Designing a minibinder against a YggU-like protein

The target was a YggU-like protein from Sordariomycetidae, possibly a single domain of it.

Target sequence: MNMVEWSVAPCGSSNLFLTSPSSIERHRKSDYEFQIKPNMSQLSSIRYVAATKKSPLATLLLKCHVKPGASKSREGVAAVTDDAVELCVSAQAREGEANKAVVIVLSKALGLAKSDLTITHGLKSRDKIVLINGKLAQGPEADVISRAQKLLRKASQV

Starting binder: SEAAEDAALSADELLDQIARYVNRIKLYRKKRKKAGGKKAAKIDKILKRLKKRLKRLKRNLDAQ

The predicted pose of the binder on its target:
């Protein structure tokens, strides 16, 4: 029995005909799910930035936490968590040496040119935001996030 | 004003806008390399405005 009851009453009509219980329940479930569920299109560590008319190419943002002063053999992506992409670099955290190492590590992990990567925030901080341009960021948001996550997790595993 | 609008943005909104302005600047720089004369002057004016706003957005994010 496919019963969908919706009545739209004009002004001055009884409110008893405004909505069906199924319509109200669907709205409550949608509102409840939206309010409780985190934004499923975004991870804290990997953020999709959609194209607009004025900025016609989508981009990705990586929230990175950088551990400087690691041995050269440990340089790389250490982990991908919900809150950060954890990076180890051998450079000390000063004078842009760590920033260059971050770009190199991510360029290798993602298969991107260094020019596709920009540190947009946190130049003097262990907590950095890295913008990714180019074809990795293009396509449906869920696929883009999944692909970036897969590459970074693969780099973290050997 | 643009400054008032930028001051009202949340941290997440600032991150998104910074990304968009970085990308727009890159695109206009590419267009600038191919342009001459009057078109180049128009692009330079656009780049100046974009860079100014990007700098403000970054300052606002740092303040949070």
């Amino acid at each position: 029995m496919n019963m969908v009851e919706w009545s739209v009453a004009p002004c001055g009509s009884s409110n008893l005909f405004l909505t069906s219980p199924s319509s109200i329940e669907r709205h409550r479930k949608s509102d409840y799910e939206f309010q409780i569920k985190p934004n499923m299109s975004q991870l804290s560590s990997i953020r999709y930035v959609a194209a607009t008319k004025k900025s016609p190419l989508a981009t990705l943002l990586l929230k990175c936490h950088v551990k400087p002063g690691a041995s050269k053999s440990r340089e790389g992506v250490a982990a991908v968590t919900d809150d950060a992409v954890e990076l180890c670099v051998s450079a000390q955290a000063r004078e842009g040496e760590a920033n260059k190492a971050v770009v190199i590590v991510l360029s290798k992990a993602l298969g991107l040119a260094k020019s596709d990567l920009t540190i947009t925030h946190g130049l003097k901080s262990r907590d950095k935001i890295v913008l990714i341009n180019g074809k990795l960021a293009q396509g449906p948001e869920a696929d883009v996030i999944s692909r970036a996550q897969k590459l970074l997790r693969k780099a973290s595993q050997v | 004003s643009e400054a008032a609008e930028d001051a009202a943005l949340s941290a997440d909104e600032l991150l998104d806008q910074i990304a968009r302005y970085v990308n727009r600047i890159k695109l206009y720089r590419k267009k600038r390399k191919k342009a001459g004369g009057k078109k180049a002057a128009k692009i330079d004016k656009i780049l100046k405005r974009l860079k100014k706003r990007l700098k403000r957005l970054k300052r606002n994010l740092d303040a949070q």

All structures and binding effects below were predicted from computer models of the interface, not measured.

The first mutant carried Lys58→His in the binder's third helix, where the lysine only grazed target Thr120. It was predicted to match the parent sequence as a binder and was set aside. His58 hydrogen-bonded to the Thr120 backbone, which apparently was not enough to matter.

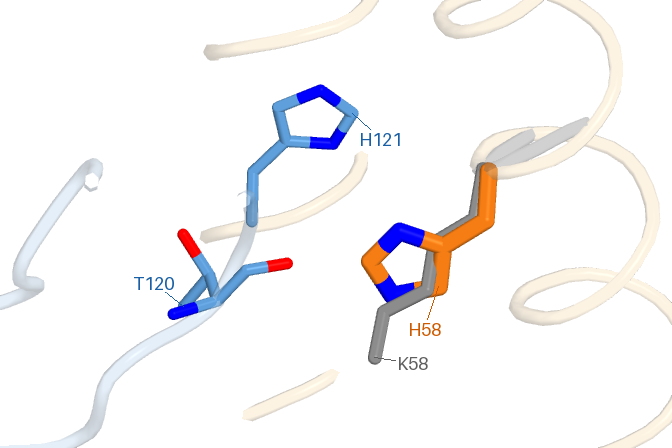
Lys58→His near target Thr120 and His121, with the old binder laid onto the new pose (old side chain gray, new one orange, target residues blue). Only one of the repeated predictions is pictured each time, with dashes for its possible hydrogen bonds; some don't hold up in repeat predictions, and the text doesn't count them.

Asp12→Glu, Leu15→Lys and Val22→Ile came together in the second helix. Asp12 had formed a salt bridge with target Arg47, Leu15 had rested on Ile129, and Val22 on Thr118 and Leu131. Next to the parent sequence, this mutant was predicted to bind far worse. It had no reliable placement on the target. A lysine on a hydrophobic patch was a plausible cause, but no mutation was tested alone.

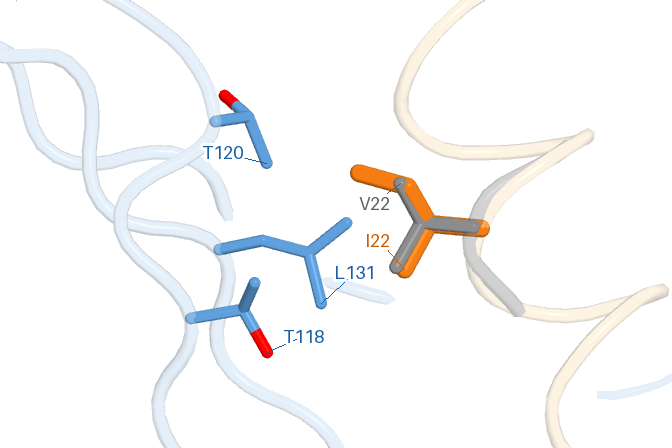
Val22→Ile laid onto the parent's pose, with target Thr118, Thr120 and Leu131.

Arg20→Asp replaced a second-helix residue that lay against target Val49, Thr52 and Ser55 and made a backbone hydrogen bond with Ser55. The model suggested little effect on binding, and the parent sequence stayed. Asp20 hydrogen-bonded to Thr52, while gains and losses elsewhere may have cancelled out.

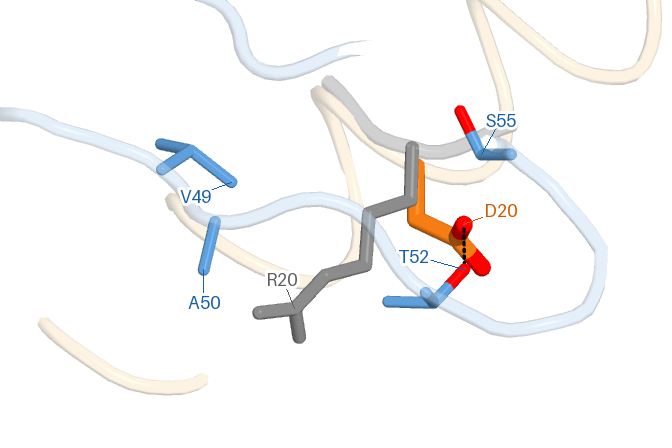
Arg20→Asp beside target Val49, Ala50, Thr52 and Ser55.

Lys58→Asn returned to the lysine that brushed target Thr120. The mutant was predicted to outperform the parent sequence and took its place. Asn58 hydrogen-bonded to both the Thr120 backbone and His121. Its short amide, which can donate and accept hydrogen bonds, probably suited this strand better than lysine or histidine.

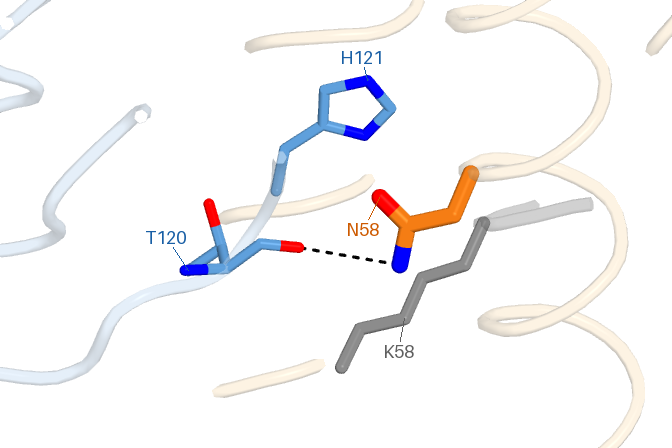
Lys58→Asn beside target Thr120 and His121.

Ala19→Phe enlarged a second-helix residue that sat against target Val49 and Leu61. Predicted binding was far worse than for the parent sequence, and no convincing complex formed. Although the patch was hydrophobic, the helix probably lay too close to it to admit a ring.

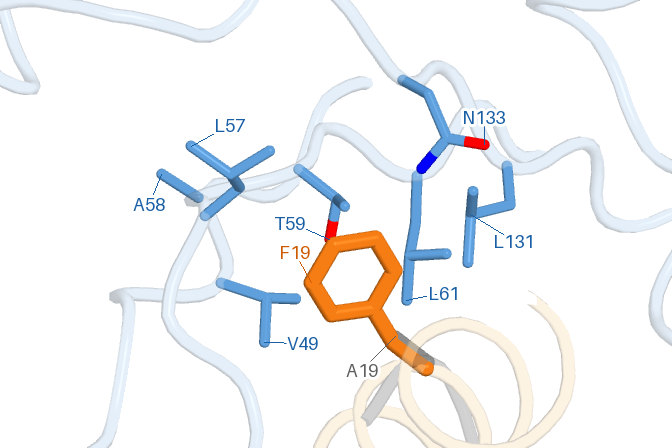
Ala19→Phe laid onto the parent's pose, near target Val49, Thr59, Leu61 and Leu131.

The next mutant combined Arg24→Ala, Lys26→Arg and Asn58→His. Arg24 had touched target Ser55 and the like-charged Lys54, Lys26 had hydrogen-bonded to Thr118 and Asn133, and Asn58 to Thr120 and His121. In the model, the combination likely diminished binding, and it was dropped. The binder shifted, Ala24 lost touch with the target, and His58 only skimmed Thr120. Arg26 kept the Asn133 bond and gained a salt bridge with Asp116, but lost Thr118. Giving up Asn58 may have contributed, though the effects could not be separated.

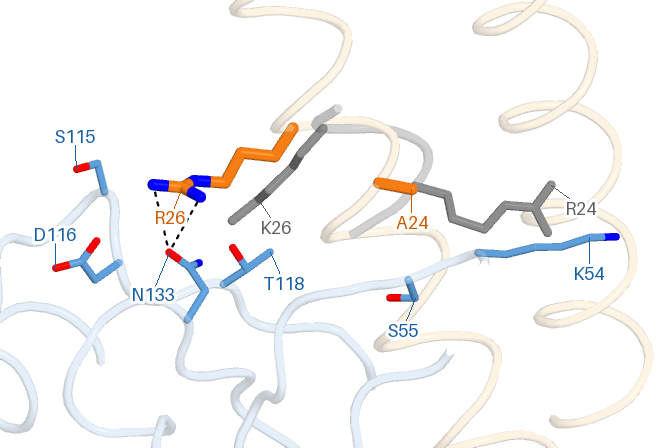
Lys26→Arg and Arg24→Ala, with target Lys54, Ser55, Ser115, Asp116, Thr118 and Asn133.

Ala11→Ser, Asp12→Tyr and Ala19→Arg followed. Ala11 had no lasting target contact, Asp12 paired with target Arg47, and Ala19 sat on Val49 and Leu61. The parent sequence was predicted to be by far the better binder. The mutant's position on the target was uncertain, and either crowding at position 19 or losing the salt bridge could have contributed.

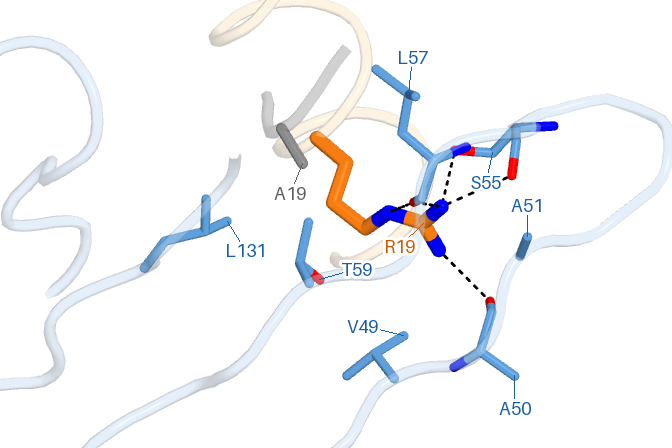
Ala19→Arg near target Val49, Ser55, Thr59 and Leu131.

Asn58→Thr altered the residue bonded to target Thr120 and His121. Compared with the parent sequence, the mutant was expected to bind worse and was not kept. Thr58 made neither hydrogen bond, and binder Leu15 came away from target Arg47 and Leu61. Polarity alone seemed insufficient, perhaps because threonine lacked the amide's reach.

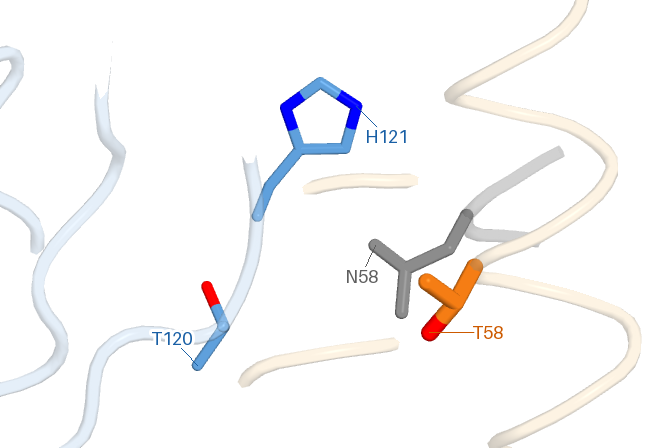
Asn58→Thr beside target Thr120 and His121.

Arg20→Glu changed the arginine lying on target Val49, Thr52 and Ser55. The model indicated that this likely enhanced binding, and the mutant became the parent sequence. The binder shifted, and Glu20 made only glancing contact with Thr52, Lys54 and Ser55, so direct contacts did not explain the gain. A negative charge near Lys54 may have helped, but aspartate had brought no gain in an earlier parent, so length might also have mattered.

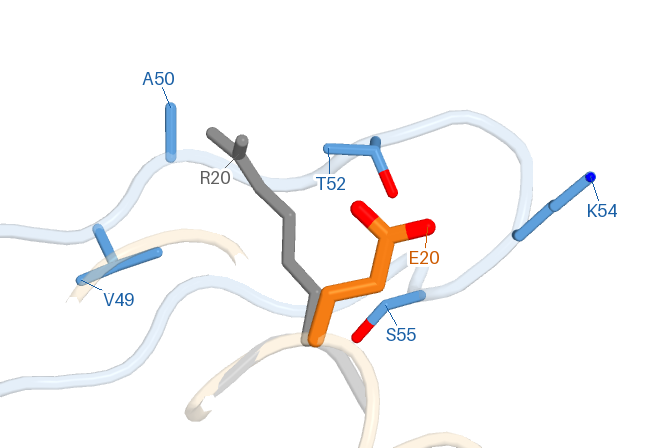
Arg20→Glu near target Val49, Thr52, Lys54 and Ser55.

Ala19→Lys replaced the alanine now resting on target Val49. The parent sequence was predicted to remain much the stronger binder, and the mutant found no dependable binding position. Since phenylalanine had fared similarly, size was the likeliest shared problem, with charge a possible added cost.

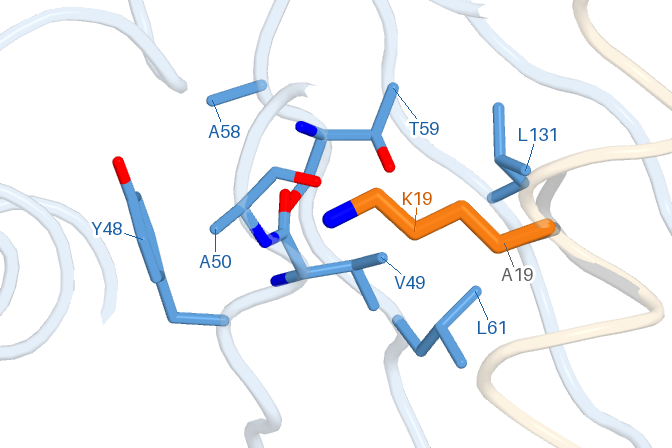
Ala19→Lys laid onto the parent's pose, near target Val49, Thr59, Leu61 and Leu131.

Ser10→Asn, Val22→Thr and Lys39→Glu were made together. Ser10, in a loop, and Lys39, in the third helix, had no steady target contacts, while Val22 lay against target Thr120 and Leu131. The mutant was predicted to bind better than the parent sequence, and all three mutations were carried forward. Thr22 kept that packing, reached Thr118 and hydrogen-bonded to Thr120, as a hydroxyl on a valine-like shape allows. Binder Ile18 also settled against Thr120, and Glu20 bonded to Ser55 as Asn23 released it. Asn10 and Glu39 stayed clear of the target, making Thr22 the most plausible contributor, though it was never isolated.

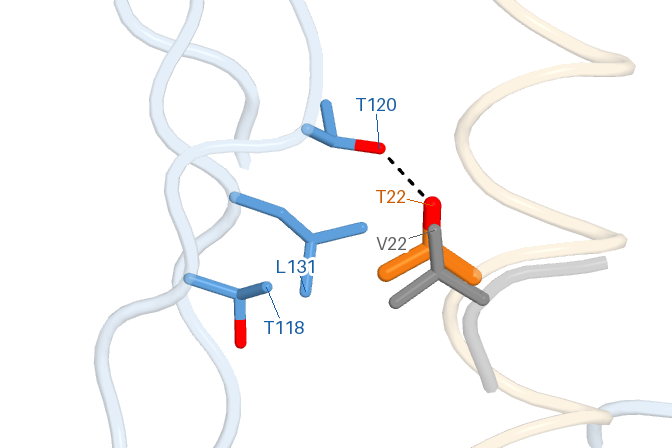
Val22→Thr beside target Thr118, Thr120 and Leu131.

Lys45→Arg changed a third-helix residue with no regular target contact. It likely had no effect on modelled binding and was not adopted. The arginine kept the same charge and also stayed off the interface.

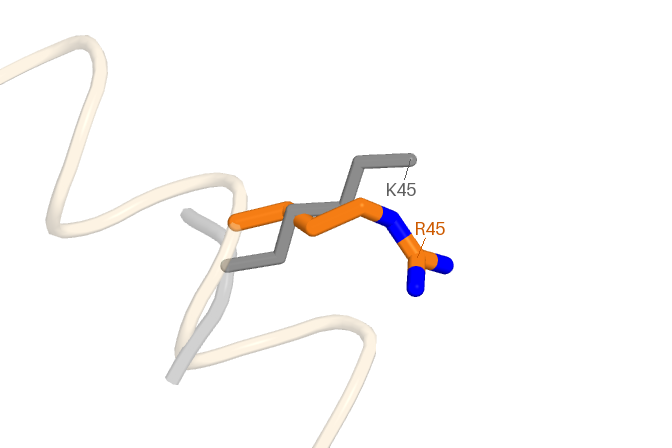
Lys45→Arg, with no target residue close enough to be drawn.

Another mutant joined Leu15→Ser, Asn23→Val and Leu61→Pro. Leu15 had packed against target Arg47 and Leu61, Asn23 had touched Leu131 and hydrogen-bonded to Asn133, and the binder's own Leu61 had leaned on target His121. The mutant was predicted to fall far short of the parent sequence, with no trustworthy bound arrangement. Lost hydrophobic bulk, a lost hydrogen bond and a proline in the third helix were all possible causes.

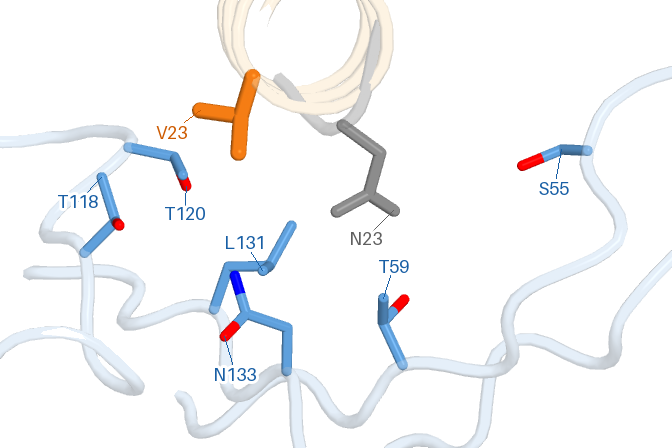
Asn23→Val near target Ser55, Thr59, Leu131 and Asn133.

Lys55→Ala shortened a third-helix side chain that had no persistent contact with the target. The mutant was expected to bind about as well as the parent sequence, which was retained. Ala55 made no steady contact either, suggesting the lysine had added little.

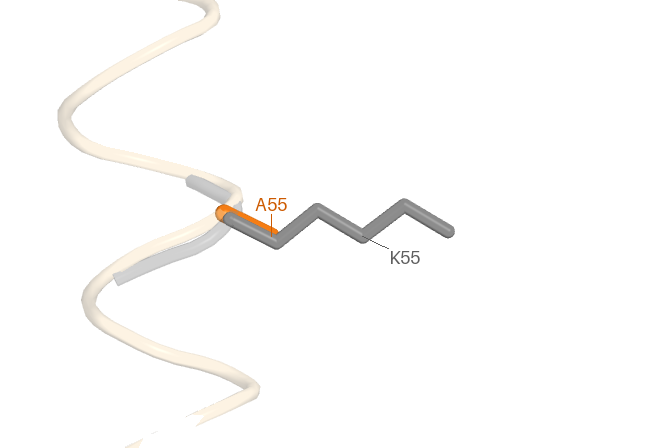
Lys55→Ala, with no target residue close enough to be drawn.

Asp12→Ile replaced the residue that held target Arg47 through packing, a salt bridge and a backbone hydrogen bond. By the model's account, this likely weakened binding, and it was discarded. Ile12 lay against Leu43 instead, and binder Leu15 lost Arg47 while gaining Ile129. The new hydrophobic contacts apparently did not repay the lost charge pair.

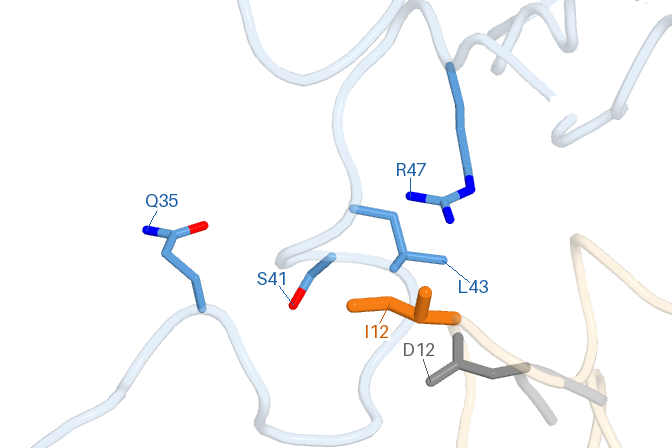
Asp12→Ile near target Gln35, Ser41, Leu43 and Arg47.

Leu27→Asn changed a second-helix residue that just brushed target Lys54 and Pro56. The mutant was predicted to be on a par with the parent sequence and was left behind. Asn27 had no steady contact, so the leucine's light touch had probably been dispensable.

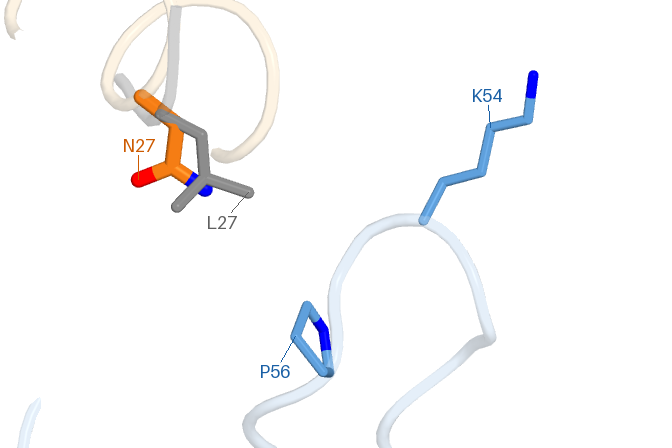
Leu27→Asn near target Lys54 and Pro56.

Leu50→Ala trimmed a third-helix residue that did not engage the target. Predicted binding was about equal to that of the parent sequence, which stayed in place. Ala50 remained off the interface, and binder Glu20, Asn23 and Arg24 lost some contacts at no evident cost.

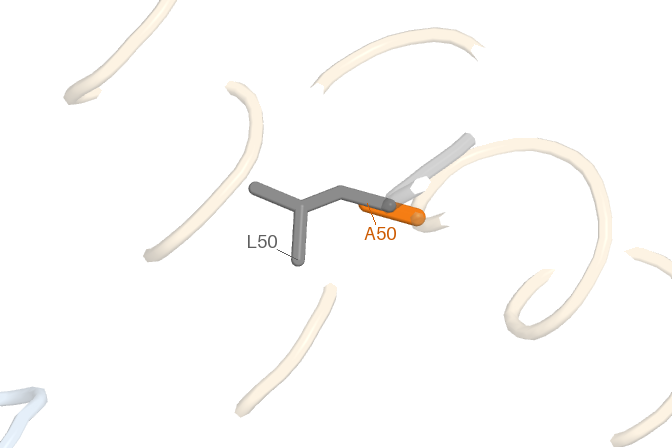
Leu50→Ala, with no target residue close enough to be drawn.

The best design carried Ser10→Asn, Arg20→Glu, Val22→Thr, Lys39→Glu and Lys58→Asn. It was predicted to bind far better than the starting design, with a confidently modelled interface.

Final binder: SEAAEDAALNADELLDQIAEYTNRIKLYRKKRKKAGGKEAAKIDKILKRLKKRLKRLNRNLDAQ

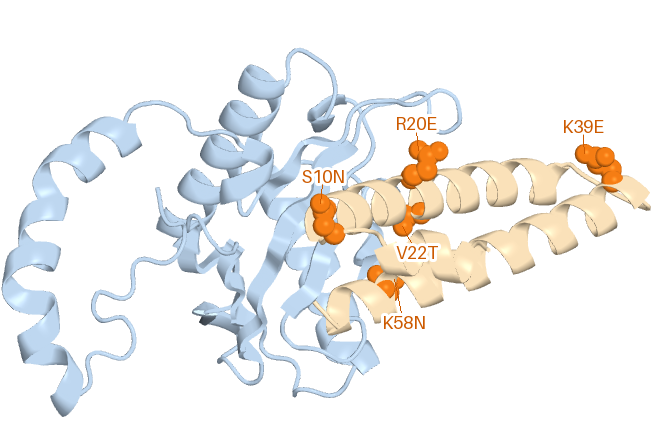
The final complex, with the target pale blue, the binder pale orange and side chains that differ from the start as orange spheres.

The predictions favored a binder whose second helix lay close against the target's strands. Position 19 needed to stay small, with alanine over target Val49 and Leu61, and was flanked by hydrophobic Leu15 and Ile18. Aspartate was favored at 12, joining Asp16 in pairing with target Arg47. Glutamate suited position 20, where it ended up bonded to target Thr52 and Ser55. Threonine at 22 fitted against target Thr118, Thr120 and Leu131, though its support came from a combined mutant. Asn23 and Lys26 both hydrogen-bonded to target Asn133, but neither was varied alone.

On the third helix, the predictions favored asparagine at 58, bridging the target's Thr120 backbone and His121, with binder Leu61 and Asp62 also meeting His121. They argued against large side chains at 19, a hydrophobic replacement for Asp12, and lysine, histidine or threonine in place of Asn58. The substitutions tried at binder positions 27, 45, 50 and 55 made little difference to predicted binding.